Nanobody substitutions against a DUF4440 domain-containing protein

The surface covered by this nanobody was mostly helical, with adjoining loops and positively charged side chains from nearby strands. It belonged to a DUF4440 domain-containing protein from Alphaproteobacteria. All structures and binding outcomes described here came from computer prediction, and none was measured.

Target sequence: MRSTGARDHEELKRLNARINDAENRGDRVFLAAVLAPKFAFQRADPERTVDDAGTFLQKVAPGGERTIRVLKPIQLFNDRALVQCIVTQGGRDYHNLRLFVRRDEEWKLLAWANEPH

Starting nanobody: QVQLVESGGGLVQAGGSLKVSCAASGRLSDFDLIAWFRQAPGKEREFVSGIIYGTYKHYADSVKGRFTISRDNTKNTVSLQMDSLKPEDTAVYYCAALVYLSLGFLKSEGLDYWGQGTQVTVSS

Modelled complex:
């Protein structure tokens, strides 16, 4: 049974909240499981550093009280989804763009970019 | 069908070192995870170490700092270098693989393929 658009929207919203909580707890196990193969995270630094899965997971640490607001609309393209969210940490807002892919019936995070807002 | 074959087990005195290796019949890049588990007599299999997406190395707390997992693309093997061995490290060591990474990868129930195991015995 293929998921409907409404179910995918709910699932992606819930998944992004779980990612936020895992970052706050430093839960590298959950975060490793949610990443897709060839995951890339482009940071907004002047060199436009791109972290792979290993580098991203090494930087995960408990602390920080991140809150997240998933922006509408979530753009669905069959087995791909583009999610924008605002993450607030330490009084600063970060705009996040996340590309998810469906793999073995689960949404996985393939690509991520963020910037201060 | 994937075959995993462990080698390199043996008897070693406490404080010594040993290296176990796992050869895979398929390409290592076909697996999201290749991992080592171990099972001591009377105990459940437990996760020891794994390589995720060929790059991120994860270790159980009990072995962190003493064990090193590595991948040899030329030989298509994953190895576990075990230093500062203790009698409690005595176990059958299993190579395991998972095609699609899921949250259950730290538990033996979550893995797709298993080797037959190699015995590591650490005497006091």

Numbering runs sequentially along each chain rather than following an antibody scheme. Substitutions always refer to the binder, and each candidate was made from, and compared with, the best design so far, called the reference.

At the start, the binder's CDR2 lay against the target's Leu35 to Pro37, Gly54 and Leu57. CDR3 covered the target's Val29, Phe30 and Ala33 and reached its Arg103, Asp104 and Lys108. In CDR1, Asp32 formed a salt bridge with target Arg103.

Candidate 1 combined p.Tyr53His in CDR2 with p.Leu98Lys in CDR3. Tyr53 had hydrogen-bonded to the backbone of target Leu35 and rested against Leu35, Ala36 and Pro37, while Leu98 had no stable contact. The modelled interaction got stronger, and this became the reference. His53 bonded to the backbone of target Ala32 instead and lay against Leu35 and Ala53. Binder Leu101 picked up target Ala32, binder Asp32 lost its salt bridge, and Lys98 stayed off the target. The smaller ring may have fitted better beside the helix, although neither substitution was tested alone.

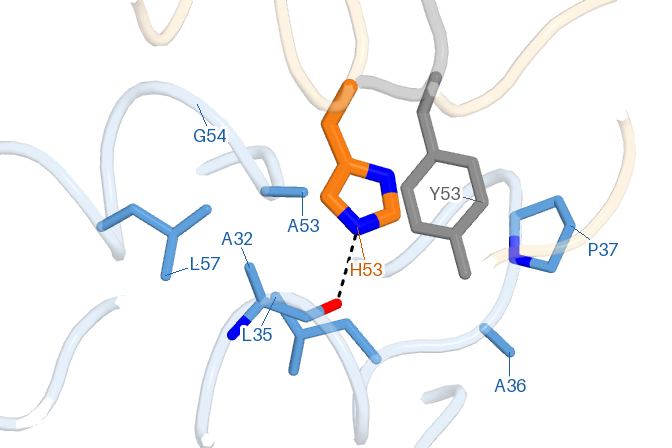
The p.Tyr53His site near target Ala32, Leu35, Pro37 and Ala53, with the old side chain gray, the new one orange and target residues blue. Each close-up shows one of several predicted models, with close polar atoms joined by dashes; the description keeps to bonds found in a majority of the models.

Candidate 2 carried p.Thr55Ser, at a CDR2 position that only grazed target Gly54. Predicted binding was essentially unchanged, and the reference stayed. Serine grazed the same glycine, suggesting that threonine's methyl group contributed little.

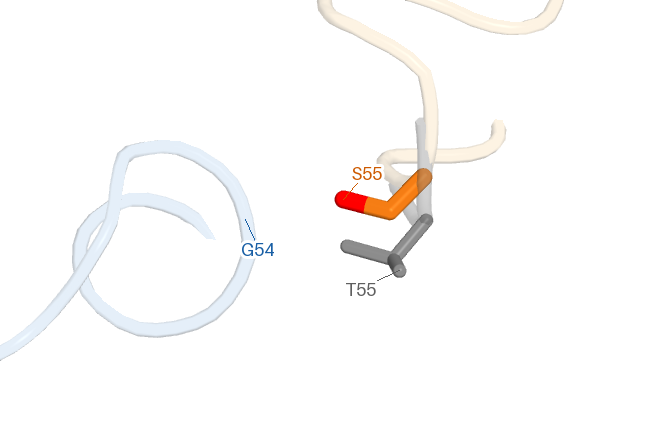
The p.Thr55Ser site beside target Gly54.

Candidate 3 introduced p.Tyr56Glu in CDR2, where the tyrosine had leaned on target Arg28 and Leu57. It was predicted to bind far worse, and no reliable placement was found. An acid near an arginine might look attractive, but glutamate probably could not replace the broad face of the ring against these side chains.

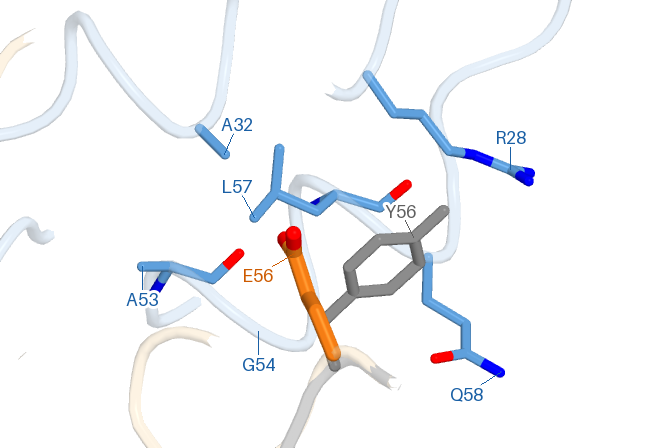
The p.Tyr56Glu variant laid onto the reference pose, near target Arg28, Gly54, Leu57 and Gln58.

Candidate 4 brought together p.Thr55Leu, p.Ser102Arg and p.Phe105Tyr. Thr55 had brushed target Gly54. In CDR3, Ser102 had lightly touched target Ala33, Glu106 and Lys108, and Phe105 had covered Val29 and Ala33. The modelled interface deteriorated sharply, leaving no trustworthy pose. Arginine near target Lys108, a hydroxyl on a nonpolar patch, or extra bulk at position 55 could each have been responsible.

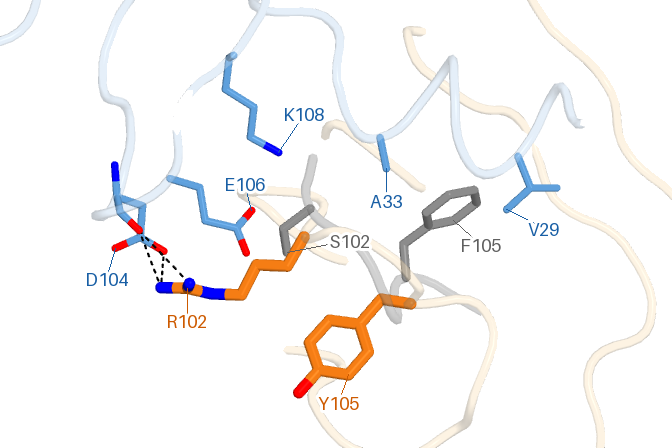
The p.Ser102Arg and p.Phe105Tyr sites with target Val29, Ala33, Glu106 and Lys108.

Candidate 5 made the single substitution p.Leu103His in CDR3, where leucine had nestled against target Phe30 and Ala33. The change was computed to be unfavorable. Histidine lost Phe30 and only skimmed target Ala33 and Glu106, and a new contact between binder Ile52 and target Ala32 did not compensate. A polar ring was probably a poor match for this hydrophobic spot.

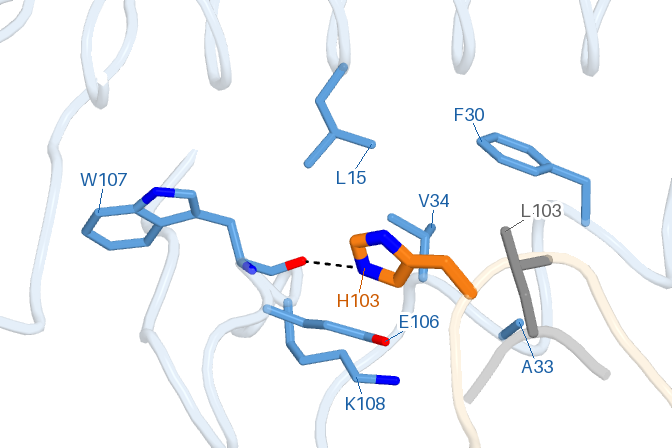
The p.Leu103His site with target Phe30, Ala33, Val34 and Glu106.

Candidate 6 contained p.Asp32Trp, p.His53Tyr and p.Leu101Tyr. Asp32 had marginal contact with target Pro37, and His53 had its bond to the target Ala32 backbone and its contacts with Leu35 and Ala53. Leu101 had sat on target Ala32 and Ala33, with its backbone hydrogen-bonded to Lys108. Predicted binding was much weaker, and the binder could not be placed with confidence. Every new side chain was larger, so crowding was plausible, though tyrosine at 53 had been accommodated in the starting design.

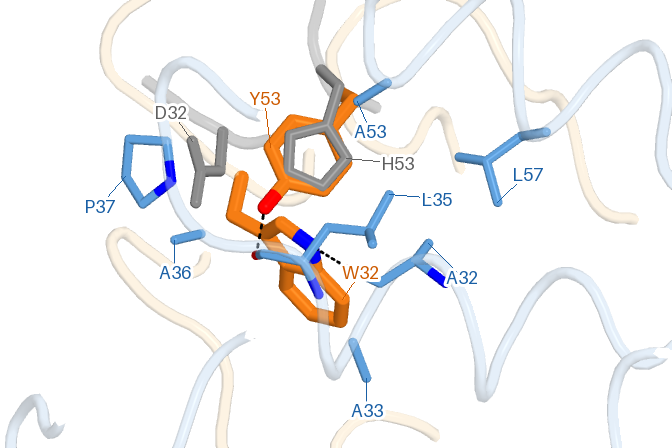
The p.His53Tyr and p.Asp32Trp sites with target Ala32, Leu35, Pro37 and Ala53.

Candidate 7 altered CDR3 with p.Tyr100Phe, p.Leu103Gly and p.Phe105Leu. The original residues had contacted, respectively, target Pro37 and Arg103, Phe30 and Ala33, and Val29 and Ala33. The modelled interaction got far weaker. Phe100 lay against target Arg103 and Asp104, Leu105 kept its predecessor's partners, and Gly103 merely brushed target Glu106. Binder Asp32 regained its salt bridge and binder Ile52 reached target Ala32, without rescuing the design. Uncovering Phe30 was a likely cost, as in candidate 5, but the other substitutions may have added to it.

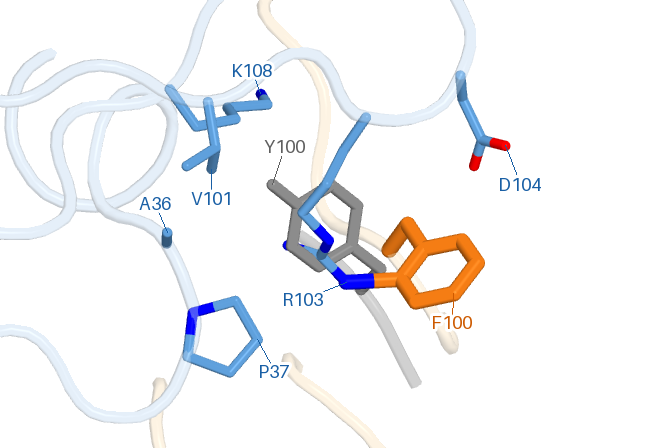
The p.Tyr100Phe site with target Pro37, Arg103, Asp104 and Lys108.

Candidate 8 carried p.Leu103Val, shortening the side chain that met target Phe30 and Ala33. It was predicted to bind about as well as the reference, which was retained. Valine gave up Ala33 but held on to Phe30. Taken with the histidine result, this suggested that nonpolar contact with Phe30 mattered more than side-chain length.

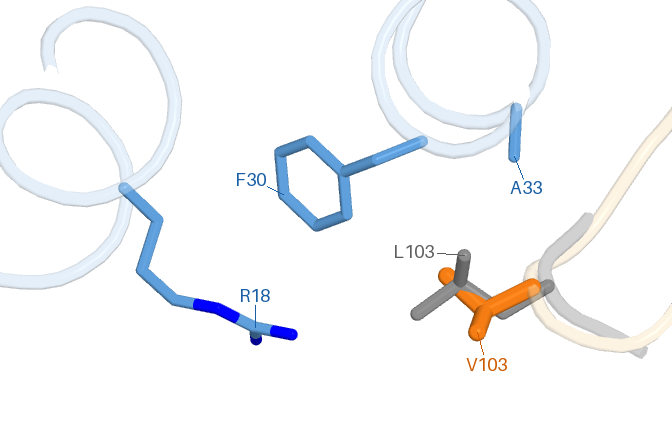
The p.Leu103Val site with target Arg18, Phe30 and Ala33.

Candidate 9 placed p.Tyr56Arg where the ring had rested on target Arg28 and Leu57. The substitution was computed to be highly unfavorable, with no dependable pose. Repulsion from Arg28 was possible, but glutamate had also fared badly here, so loss of the aromatic ring was the simpler explanation for both.

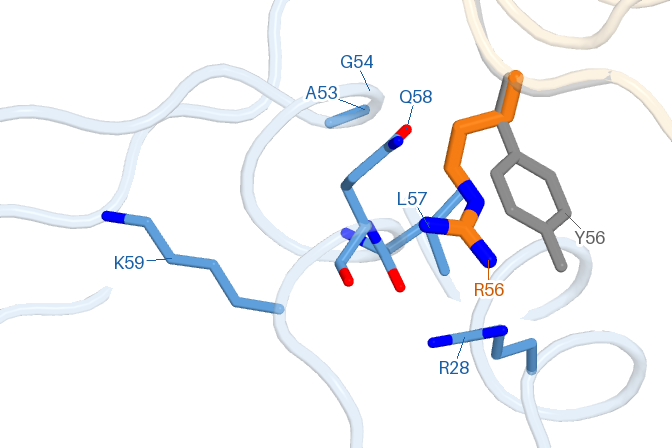
The p.Tyr56Arg variant laid onto the reference pose, near target Arg28, Leu57, Gln58 and Lys59.

Candidate 10 introduced p.Tyr100Glu, replacing the CDR3 ring that lay against target Pro37 and Arg103. The modelled interface improved, making this the new reference. Glu100 kept both contacts and formed salt bridges with target Arg103 and Lys108. Binder His53 and Phe105 also settled against target Ala32, while His53 left Leu35. Charge pairing was the likely benefit, apparently outweighing the nearness of target Asp104.

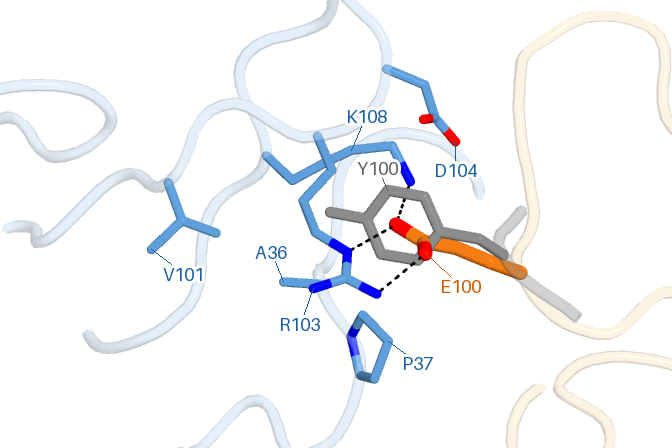
The p.Tyr100Glu site with target Pro37, Arg103, Asp104 and Lys108.

Candidate 11 paired p.Tyr56Phe with p.Leu103Glu. Tyr56 now touched target Arg28, Leu57 and Gln58, and Leu103 touched Phe30 and Ala33. The pair was predicted to bind far worse and yielded no credible placement. A charge against Phe30 seemed the more disruptive change, but the effect of removing the tyrosine hydroxyl could not be separated from it.

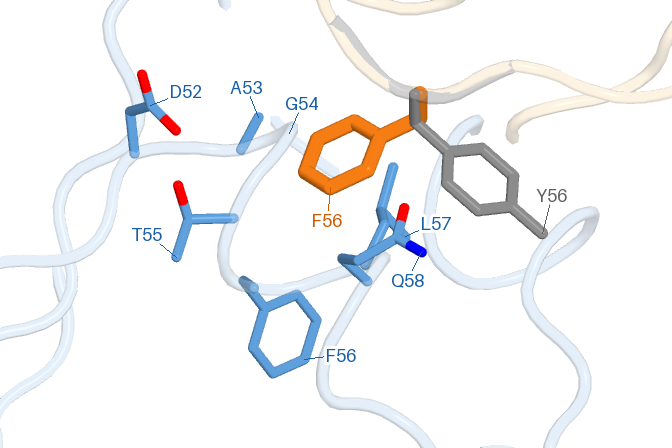
The p.Tyr56Phe variant laid onto the reference pose, near target Gly54, Leu57 and Gln58.

Candidate 12 combined p.Tyr56His, p.Leu101Pro and p.Ser102Ile. Tyr56 had lain against target Arg28, Leu57 and Gln58. Leu101 had contacted target Ala32 and bonded through its backbone to Lys108, and Ser102 had grazed Ala33 and Glu106. The modelled interaction weakened drastically, and the pose became uncertain. Proline may have distorted the loop carrying that backbone bond, while histidine offered a smaller ring at 56, but no single cause was isolated.

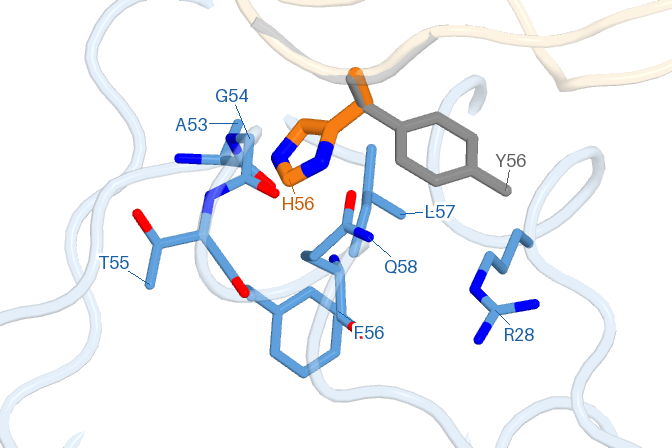
The p.Tyr56His variant laid onto the reference pose, near target Arg28, Gly54, Leu57 and Gln58.

Candidate 13 made the substitution p.Leu111Gln, at a CDR3 position with no persistent target contact. It was predicted to bind better and took over as the reference. Gln111 did not engage the target either, although binder Tyr56 gained a hydrogen bond to target Arg28. An indirect effect on the loop was possible, but contacts at 111 did not explain the result.

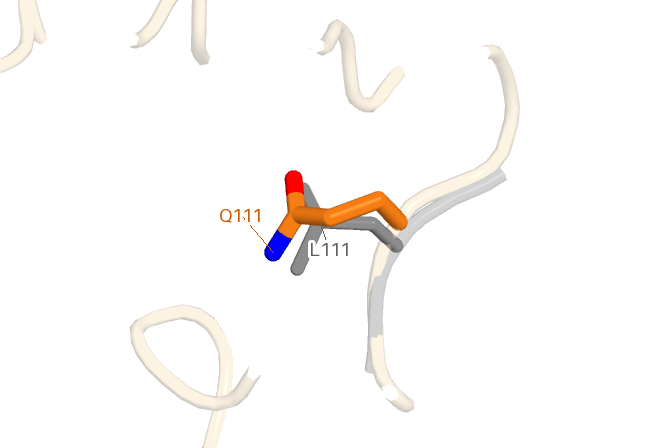
The p.Leu111Gln site, with no target residue close enough to be drawn.

Candidate 14 contained p.Thr55Ser and p.Lys57Leu in CDR2, with p.Gly110Lys in CDR3. Binder Thr55 had skimmed the target's Gly54 and Thr55, and the other two residues had no stable contacts. The combination was computed to be favorable and became the reference. Ser55 kept the same light touch, the new Leu57 and Lys110 remained off the target, and binder His58 came to rest on target Val29. Serine alone had made little difference in candidate 2, which pointed tentatively to an indirect effect of the other substitutions.

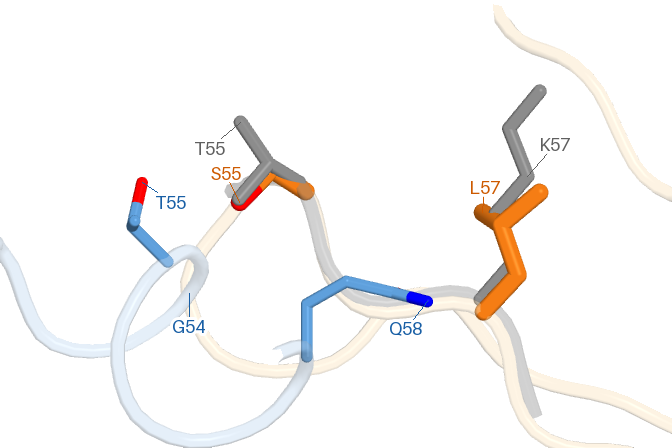
The p.Thr55Ser and p.Lys57Leu sites with target Gly54, Thr55 and Gln58.

Candidate 15 carried p.Ser55Gln, p.Leu101Tyr and p.Leu103Phe. Ser55 had brushed target Gly54 and Thr55, Leu101 had engaged target Ala32 and Lys108, and Leu103 had rested on Phe30. The modelled interface deteriorated severely, with no reliable pose remaining. The larger rings may have overfilled the space against the helix. Tyr101 had also appeared in candidate 6, though again with other substitutions.

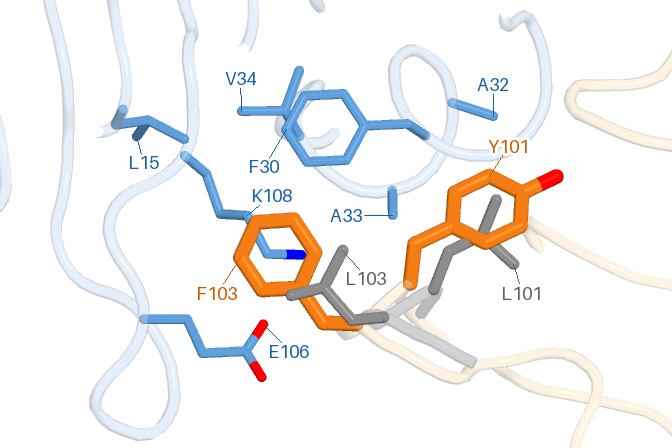
The p.Leu103Phe and p.Leu101Tyr sites with target Phe30, Ala32, Ala33 and Lys108.

Candidate 16 joined p.His53Leu, p.Leu101Phe and p.Ser102Pro. His53 had bonded to the target Ala32 backbone and contacted Ala32 and Ala53. Leu101 had met target Ala32 and Lys108, and Ser102 had just reached Ala33. Binding was predicted to be far worse, and no convincing placement emerged. Leucine cannot make a side-chain hydrogen bond, phenylalanine adds bulk and proline constrains the backbone, so any of them could have contributed.

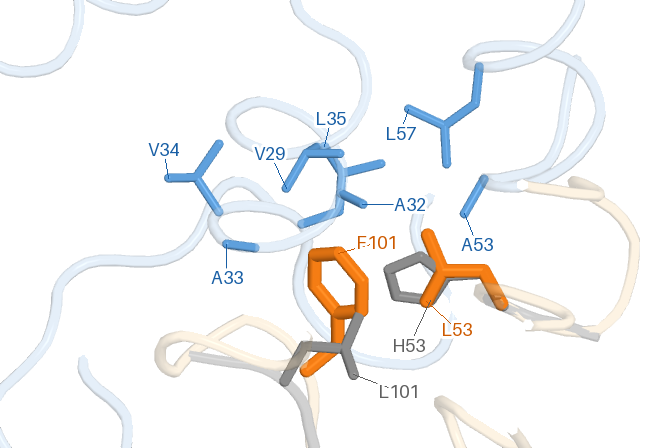
The p.His53Leu and p.Leu101Phe sites laid onto the reference pose, near target Val29, Ala32, Ala33 and Ala53.

Candidate 17 paired p.Ser55Gln with p.Leu103Ser. The old serine had grazed target Gly54 and Thr55, and the leucine had covered Phe30. The modelled interaction got weaker. Gln55 lay against target Gly54 and Gln58, hydrogen-bonding to Thr55 and, through backbone, to Gln58. Ser103 left Phe30 and hydrogen-bonded to target Glu106. Binder His53 gained target Leu57, while binder Tyr56 lost Gln58. The new polar bonds probably did not repay the lost hydrophobic contact, although Gln55 could have shared the blame.

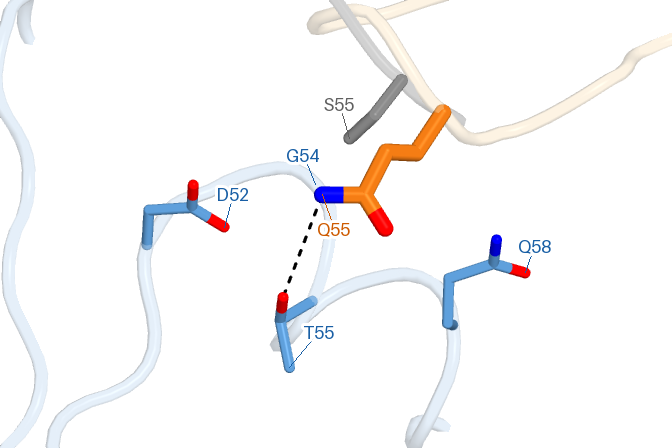
The p.Ser55Gln site with target Asp52, Gly54, Thr55 and Gln58.

The best design overall was candidate 14, which had a confidently modelled interface and was predicted to bind far better than the starting nanobody. It carried p.Tyr53His, p.Thr55Ser, p.Lys57Leu, p.Leu98Lys, p.Tyr100Glu, p.Gly110Lys and p.Leu111Gln.

Final nanobody: QVQLVESGGGLVQAGGSLKVSCAASGRLSDFDLIAWFRQAPGKEREFVSGIIHGSYLHYADSVKGRFTISRDNTKNTVSLQMDSLKPEDTAVYYCAAKVELSLGFLKSEKQDYWGQGTQVTVSS

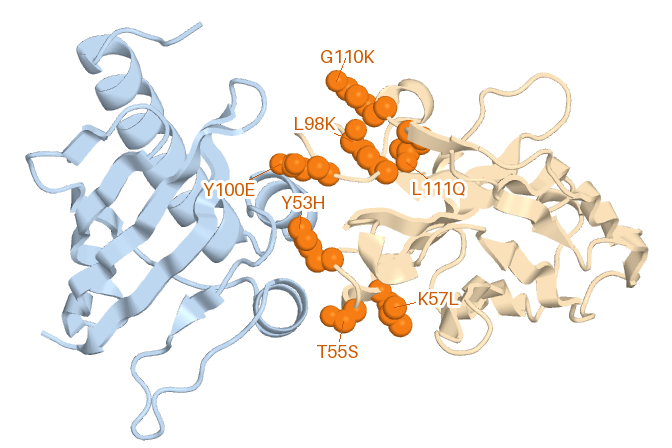
The whole final complex, with the target pale blue, the binder pale orange and side chains that differ from the start shown as orange spheres.

For this target, the predictions favored nonpolar cover over the helical patch and an acid beside the basic strand residues. Binder position 103 suited leucine or valine against target Phe30. Phe105 covered target Val29, Ala32 and Ala33, with binder Leu106 and His58 also on Val29. Leu101 lay on target Ala32 and bonded through its backbone to Lys108. Glutamate at 100 paired with target Arg103 and Lys108, the clearest gain from a single substitution at the interface.

In CDR2, the predictions favored tyrosine at 56, against target Arg28, Leu57 and Gln58, and a small serine or threonine at 55. Histidine at 53, bonded to the target Ala32 backbone, was part of a favorable pair. Substitutions at 57, 98, 110 and 111 were carried forward without evident contacts of their own.

The predictions argued against either charge at 56 and against polar residues or glycine at 103. Aromatic residues at 101 and prolines at 101 or 102 also looked risky, although these, like several variants at 103, were seen only in combinations. Extra hydrogen bonds or salt bridges did not rescue any candidate that left the target's Phe30 uncovered.